The target is a DUF4240 domain-containing protein from Actinomycetes.

Target sequence: MENARWWHLVSGALTDVGEPRPDVVMDRLRQLSPAEIVEFARLFSDVLDMAYLEPLWTAAGLIEGGCGDDGFRDFRAGLILQGRAAFSAAVDDPDSLADLPLVRRMAEGSGRLGCAALLAAPRTAYRELTGDVEAFDAAMAPPVHPPSPPRGGPRALPRLTALFPD

Starting binder sequence: MTVEELRRRFEEAYRAGDFFEELRLMRENKELALELVRRLEEEVERLGLPEGDPLYRFYERVSNFLRAVYPDEWAEERARREARR

Computed backbone of the complex, before any changes:
Amino acid sequence: MENARWWHLVSGALTDVGEPRPDVVMDRLRQLSPAEIVEFARLFSDVLDMAYLEPLWTAAGLIEGGCGDDGFRDFRAGLILQGRAAFSAAVDDPDSLADLPLVRRMAEGSGRLGCAALLAAPRTAYRELTGDVEAFDAAMAPPVHPPSPPRGGPRALPRLTALFPD
Amino acid sequence: MTVEELRRRFEEAYRAGDFFEELRLMRENKELALELVRRLEEEVERLGLPEGDPLYRFYERVSNFLRAVYPDEWAEERARREARR
Repeated sequence: MENARWWHLVSGALTDVGEPRPDVVMDRLRQLSPAEIVEFARLFSDVLDMAYLEPLWTAAGLIEGGCGDDGFRDFRAGLILQGRAAFSAAVDDPDSLADLPLVRRMAEGSGRLGCAALLAAPRTAYRELTGDVEAFDAAMAPPVHPPSPPRGGPRALPRLTALFPD
Repeated sequence: MTVEELRRRFEEAYRAGDFFEELRLMRENKELALELVRRLEEEVERLGLPEGDPLYRFYERVSNFLRAVYPDEWAEERARREARR
């Protein structure tokens, strides 16, 4: 699946105030073949892993008011829905999230960025289409490796710190 | 493919935000990717570049992709570098 097509499947999946609409992605996944859903899910896993970065986790903690491992996974899924440009900028420099309107609203006490429902969407769509989640789970089985710590190192986030002082 | 061509293509993909092309380049060019990271690390160290410098950020990007795709080889490179210090 090409980069542009993959990003199109997750595009525009936001409310008018920029909050996650995972139902939009789910509806698109229901139109795919079982093989395409697996391909989407494998690439989704790759994109989540590329964002498994210490400075981005620090940013998620500032924005969410604390962020454990599950919360950081939800945050990265929600960040994908913010679009390719916002996602790429945040992976390169998480302080760029200070420019995101949803993040500025969260600094004022409203809004939600993290999206746990998106993480489950490919498996759910596959089950609805085939009745066979075991086939999906087998196709998605990762290599057996020890968990790795997040990549990168500490980075100052002065703009986000100013928005989320505590 | 040469290491210089890999560097050019990876930097183009990085600037385009094309994660899938970055992963493809990494997966298809293992030995050149290892050499590229070595060269970038040496260049960053020799020039004394700070975090936030564009070349330092590019080095971090390539290193992070190497670590994601080839974690064992990445760990061996880090151990060898530390032993030399």

All structures and effects on binding described here come from computer prediction, not from experiments.

## Variant 1: A68V and W74Y

Changing the binder with A68V and W74Y gives a predicted gain. In helix 4, Ala68 only grazes the target's Met50, while the larger valine rests against both Met50 and Asp49. In helix 5, Trp74 has no consistent partner, but tyrosine lies against the target's Ser148 and Arg151 and hydrogen bonds to the arginine. Either change could be responsible, and both enter the parent sequence, the best design so far.

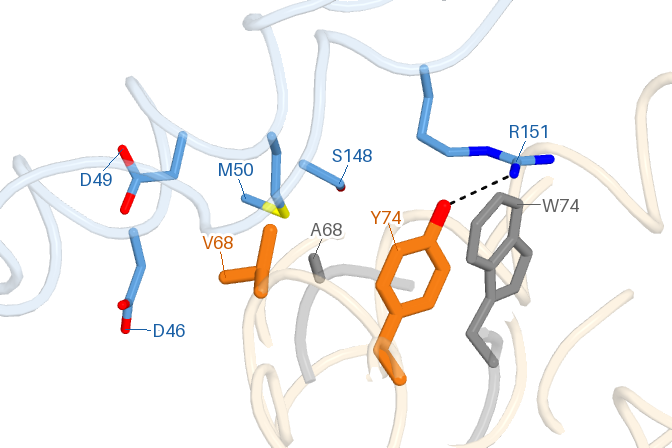
A68V and W74Y near the target's Asp49, Met50, Ser148 and Arg151, with old side chains in gray, new ones in orange and target residues in blue. These views use one predicted model apiece and draw its polar contacts as dashes; a bond that most other predictions lack is treated as absent in the text.

## Variant 2: F20S

F20S, in helix 2, causes a large predicted loss. The binder's Phe20 covers a mostly hydrophobic patch formed by the target's Trp6, Leu43 and Val47, with Glu2 and Asn3 alongside. Serine reaches only Asn3. It makes a hydrogen bond there, but that is probably poor compensation for leaving the nonpolar surface uncovered. Phe20 stays.

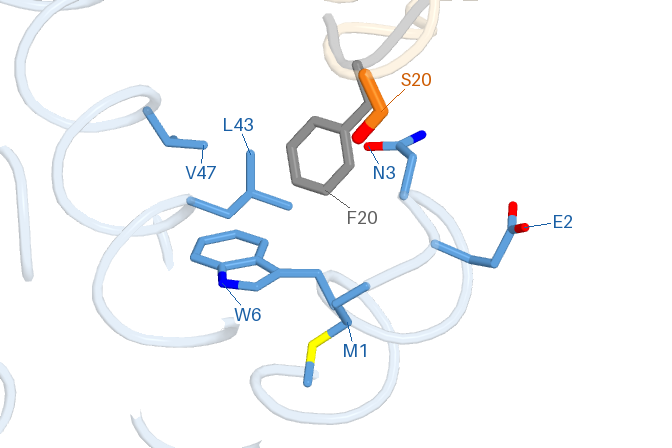
F20S beside the target's Asn3, Trp6, Leu43 and Val47.

## Variant 3: F19N

One position earlier, F19N makes a poorer predicted binder. The ring of Phe19 sits against the target's Met50, Phe87, Ser88 and Val91, whereas asparagine keeps only Met50. A short, polar amide seems ill suited to this largely greasy site, so the parent sequence keeps phenylalanine.

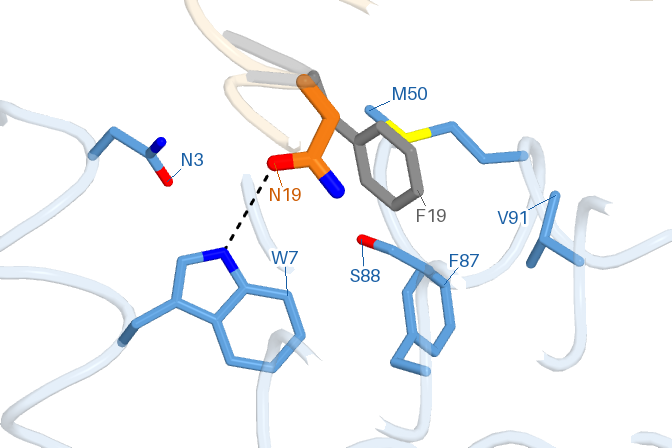
F19N with the target's Met50, Phe87, Ser88 and Val91.

## Variant 4: R57Y, Y59E and R67Y

Combining R57Y, Y59E and R67Y in helix 4 leads to a large predicted loss. Tyr57 removes a close approach of like charges with the target's Arg155, and Glu59 gives up only a faint contact with Arg151. Tyr67 lies against the target's Ser148 and Arg151 but lacks the hydrogen bond Arg67 makes to the Asp49 backbone. The binder's Phe19 also slips off Met50 and Val91. Those missing contacts may explain the result, though no single change can be blamed, and none is kept.

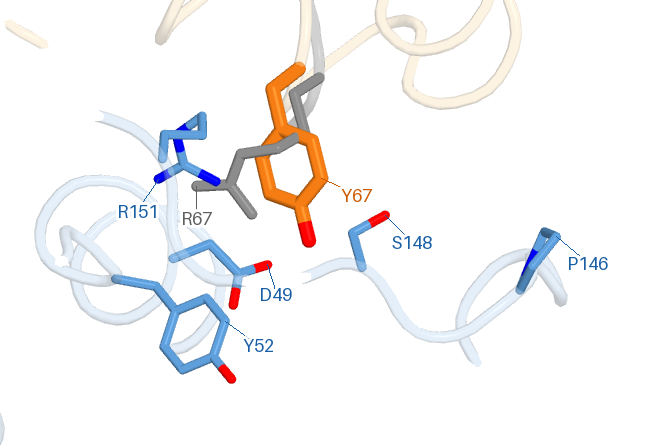
R67Y near the target's Asp49, Ser148 and Arg151.

## Variant 5: V68I

With V68I, predicted binding is essentially unchanged. Isoleucine meets the target's Asp49 and Met50 just as valine does, so the extra carbon appears to be tolerated without adding anything useful. The parent sequence retains Val68.

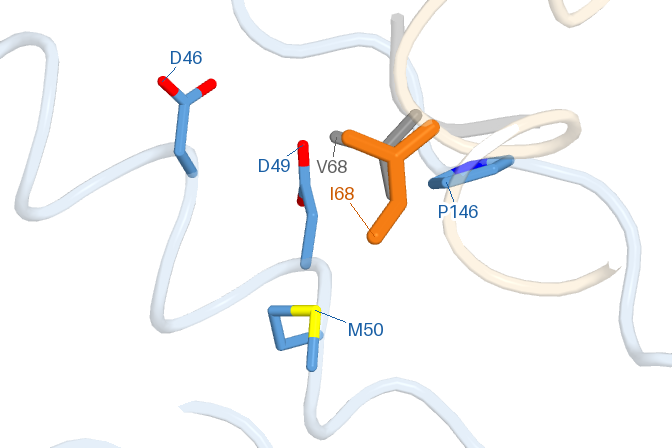
V68I next to the target's Asp49 and Met50.

## Variant 6: F20L

F20L leaves predicted binding about level with the parent sequence. Leucine keeps the target's Asn3 and Trp6 and picks up Trp7, while letting go of Glu2, Leu43 and Val47. Set beside the serine result, this suggests that the site needs hydrophobic bulk more than an aromatic ring. With no clear advantage for leucine, Phe20 remains.

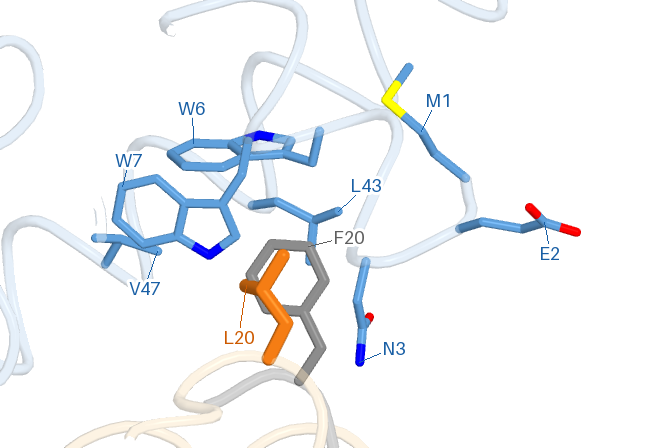
F20L among the target's Asn3, Trp6, Trp7, Leu43 and Val47.

## Variant 7: R27M and E60K

The variant carrying R27M and E60K is a much poorer predicted binder. In the parent sequence, Arg27 in helix 2 forms a salt bridge with the target's Asp46, and Glu60 in helix 4 forms one with Arg151. Methionine has no charge to offer, and lysine would bring a positive charge toward the arginine. These are plausible causes, but the variant cannot be placed reliably on the target, so its contacts are unknown. Both changes are dropped.

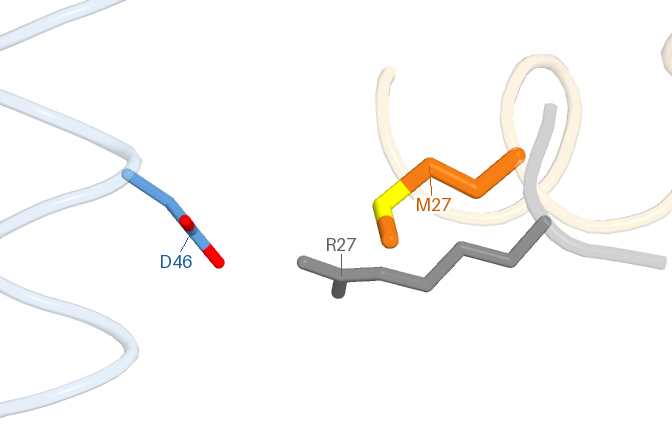
R27M and the target's Asp46.

## Variant 8: F65T

F65T, in helix 4, brings a large predicted gain. Phenylalanine and threonine both touch the target's Met50, so the local contacts do not explain it. Perhaps the smaller side chain lets the binder settle more comfortably around the methionine. Elsewhere, the binder's Tyr14 and Arg57 gain contacts with the target's Asp92 and Asp18 hydrogen bonds to Asn3, while Glu60 and Tyr74 lose their polar links to Arg151. Thr65 joins the parent sequence.

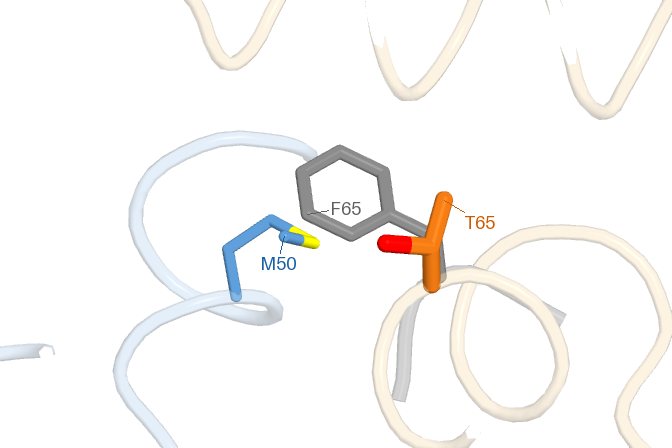
F65T beside the target's Met50.

## Variant 9: F19G, N64E and R67Y

A large predicted loss follows from F19G, N64E and R67Y together. Glycine removes the ring that covers the target's Met50, Phe87 and Val91. The other changes replace Asn64, which hydrogen bonds to the target's backbone at Met50, and Arg67, which does so at Asp49 and Tyr52. No dependable binding arrangement emerges, possibly because hydrophobic and polar anchors disappear at once. The parent sequence stands.

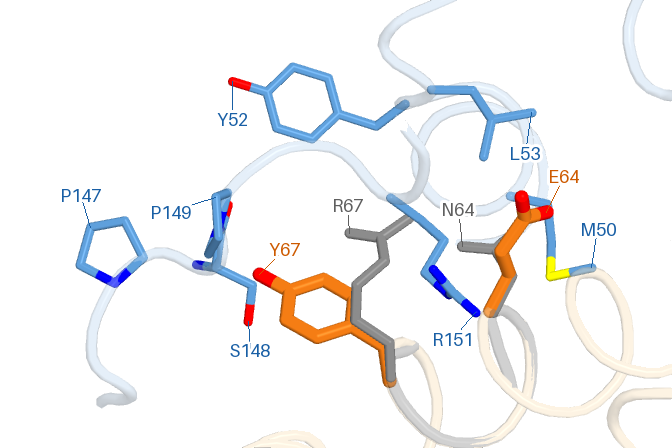
R67Y and N64E, with the variant laid onto the earlier design's pose, near the target's Met50, Tyr52, Ser148 and Arg151.

## Variant 10: G17E, E22Q and V69A

G17E, E22Q and V69A produce a better predicted binder. Gly17, in the loop before helix 2, offers only a backbone hydrogen bond to the target's Ser88. Glutamate lies along Ser88 and Arg84 and forms a salt bridge with the arginine. Position 22 brushes the target's Met50 before and after, and position 69 has no lasting contact either way. Farther off, the binder's Arg61 takes over from Arg57 in pairing with Asp92. Glu17 is the most obvious explanation, but it is not tested alone. All three changes are carried forward.

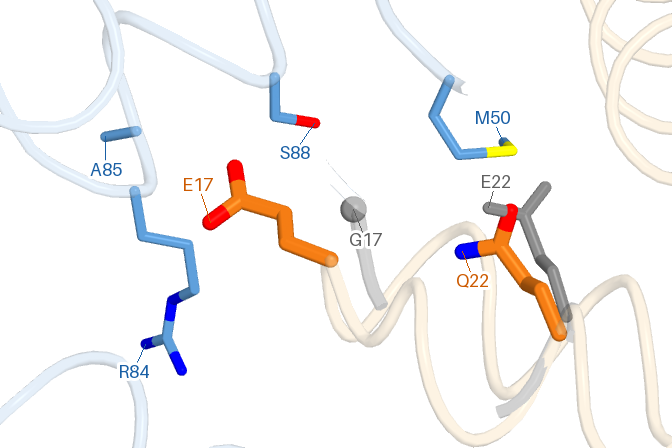
G17E and E22Q near the target's Met50, Arg84 and Ser88.

## Variant 11: R61Y and S63Q

R61Y with S63Q, both in helix 4, results in a predicted loss. Tyr61 trades the arginine's salt bridge with the target's Asp92 for contact with Met50. Gln63 still touches the target's Arg151 but lacks serine's hydrogen bond to it. The binder's Arg57 pairs with Asp92 again, yet Phe19 loses Val91 and Thr65 loses Met50. Giving up polar links and established packing probably outweighs the new contacts, and neither change is adopted.

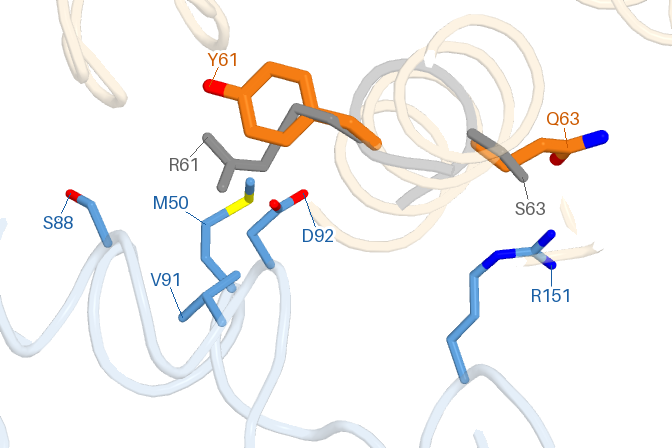
R61Y and S63Q with the target's Met50, Asp92 and Arg151.

## Variant 12: N64E and V68L

Pairing N64E with V68L yields a much poorer predicted binder. Glu64 gains a salt bridge with the target's Arg151 and touches Leu53, but its carboxylate cannot donate a hydrogen bond to the Met50 backbone as asparagine can. Leu68 keeps valine's partners, Asp49 and Met50. Meanwhile, the binder's Leu23 and Thr65 come away from Met50, and Phe19 from Val91. Either change might disturb the fit around the methionine, and both are discarded.

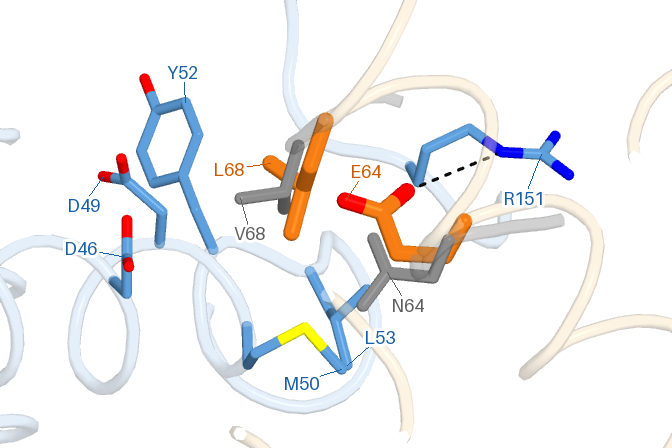
N64E and V68L around the target's Asp49, Met50, Leu53 and Arg151.

## Variant 13: Y14E, E60Y and R61Q

The changes Y14E, E60Y and R61Q add up to a predicted loss. Tyr14 in helix 1 hydrogen bonds to the target's Asp92, while glutamate, which shares that residue's charge, finds no regular partner. Gln61 loses the salt bridge to Asp92 and only skims Met50 and Val91. Tyr60 spreads over the target's Leu53, Pro150, Gly152 and Gly153 but gives up the salt bridge to Arg151. The added surface apparently does not repay the lost polar pairings, so the parent sequence is unchanged.

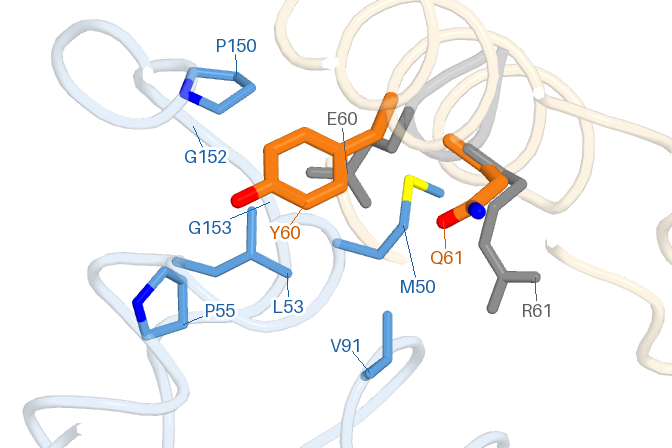
E60Y and R61Q near the target's Met50, Leu53, Val91, Pro150, Gly152 and Gly153.

## Variant 14: Y14P, F20S and N64I

With Y14P, F20S and N64I, the predicted loss is large. Pro14 loses the target's Asp92 and may also strain helix 1. Ser20 again holds only Asn3, abandoning Trp6, Leu43 and Val47. Ile64 touches the target's Met50, Leu53 and Arg151 but has no side-chain donor for the backbone hydrogen bond. The binder shifts on the target, and its Glu17 loses the salt bridge to Arg84. F20S alone already gives a large predicted loss, so the cost of the other changes is unclear. None is retained.

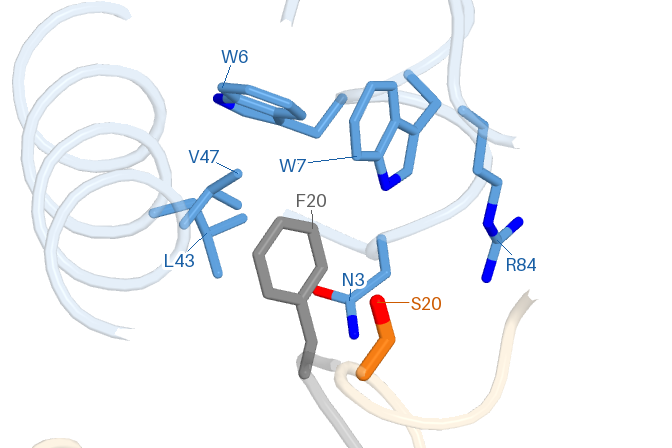
F20S with the target's Asn3, Trp6, Leu43 and Val47.

## Variant 15: R57K and P71T

R57K and P71T make a poorer predicted binder. Arg57 forms a salt bridge with the target's Asp93, whereas lysine comes only loosely near Asp92 and Asp93. In helix 5, threonine loses Pro71's slight contact with the target's Ser148. Arginine's longer reach and broader charged tip may matter, though replacing proline could also alter the binder's local shape. These changes are left out.

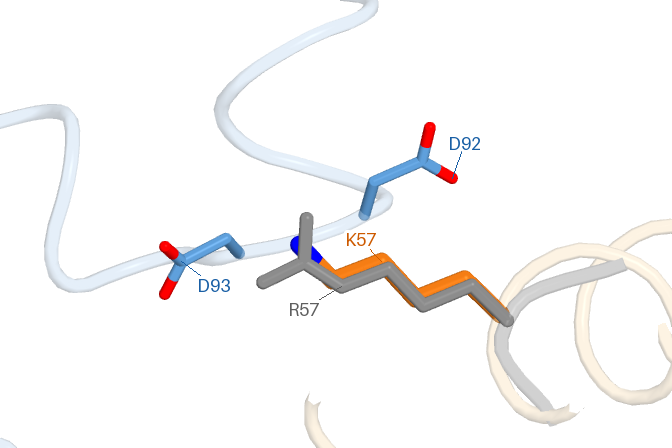
R57K beside the target's Asp92 and Asp93.

## The final design and what the target wants

The best design overall is variant 10, which carries G17E, E22Q, F65T, A68V, V69A and W74Y. It is a much better predicted binder than the starting sequence, and its interface is modelled with confidence.

Final binder sequence: MTVEELRRRFEEAYRAEDFFEQLRLMRENKELALELVRRLEEEVERLGLPEGDPLYRFYERVSNTLRVAYPDEYAEERARREARR

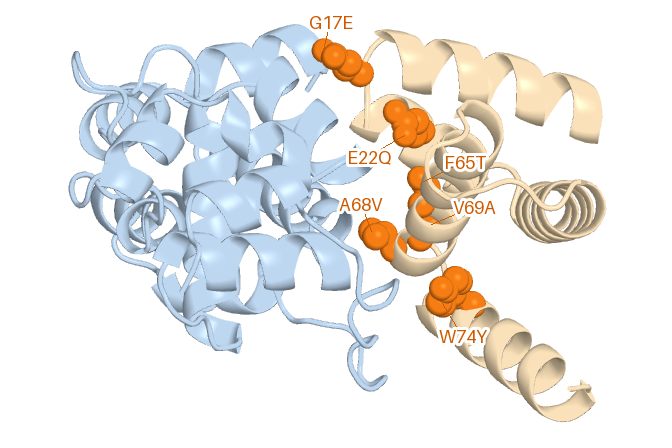
The whole final complex, with the target in pale blue, the binder in pale orange and side chains that differ from the start as orange spheres.

The predictions favor large hydrophobic side chains at binder positions 19 and 20. Phe19 covers the target's Met50, Phe87 and Val91, and either phenylalanine or leucine serves at position 20, by Trp6. The target's Met50 is also surrounded by the binder's Leu23, Thr65 and Val68. More bulk is not always better here: threonine is strongly favored over phenylalanine at 65, and isoleucine only matches valine at 68.

Around this core, the predictions favor complementary polar groups, although the evidence comes from combined changes. The binder's Arg27, Arg57 and Arg61 pair with the target's Asp46, Asp93 and Asp92, and Tyr14 hydrogen bonds to Asp92. The target's Arg84 is met by Glu17, and its Arg151 by Glu60, Ser63 and Tyr74. Binder residues Asn64 and Arg67 hydrogen bond to the target's backbone at Asp49, Met50 and Tyr52, and every variant that replaces either is a much poorer predicted binder.

On these predictions, the things to avoid are small or polar residues at 19 and 20, loss of the hydrogen bond donors at 64 and 67, and removal or reversal of the paired charges, even in exchange for new contacts.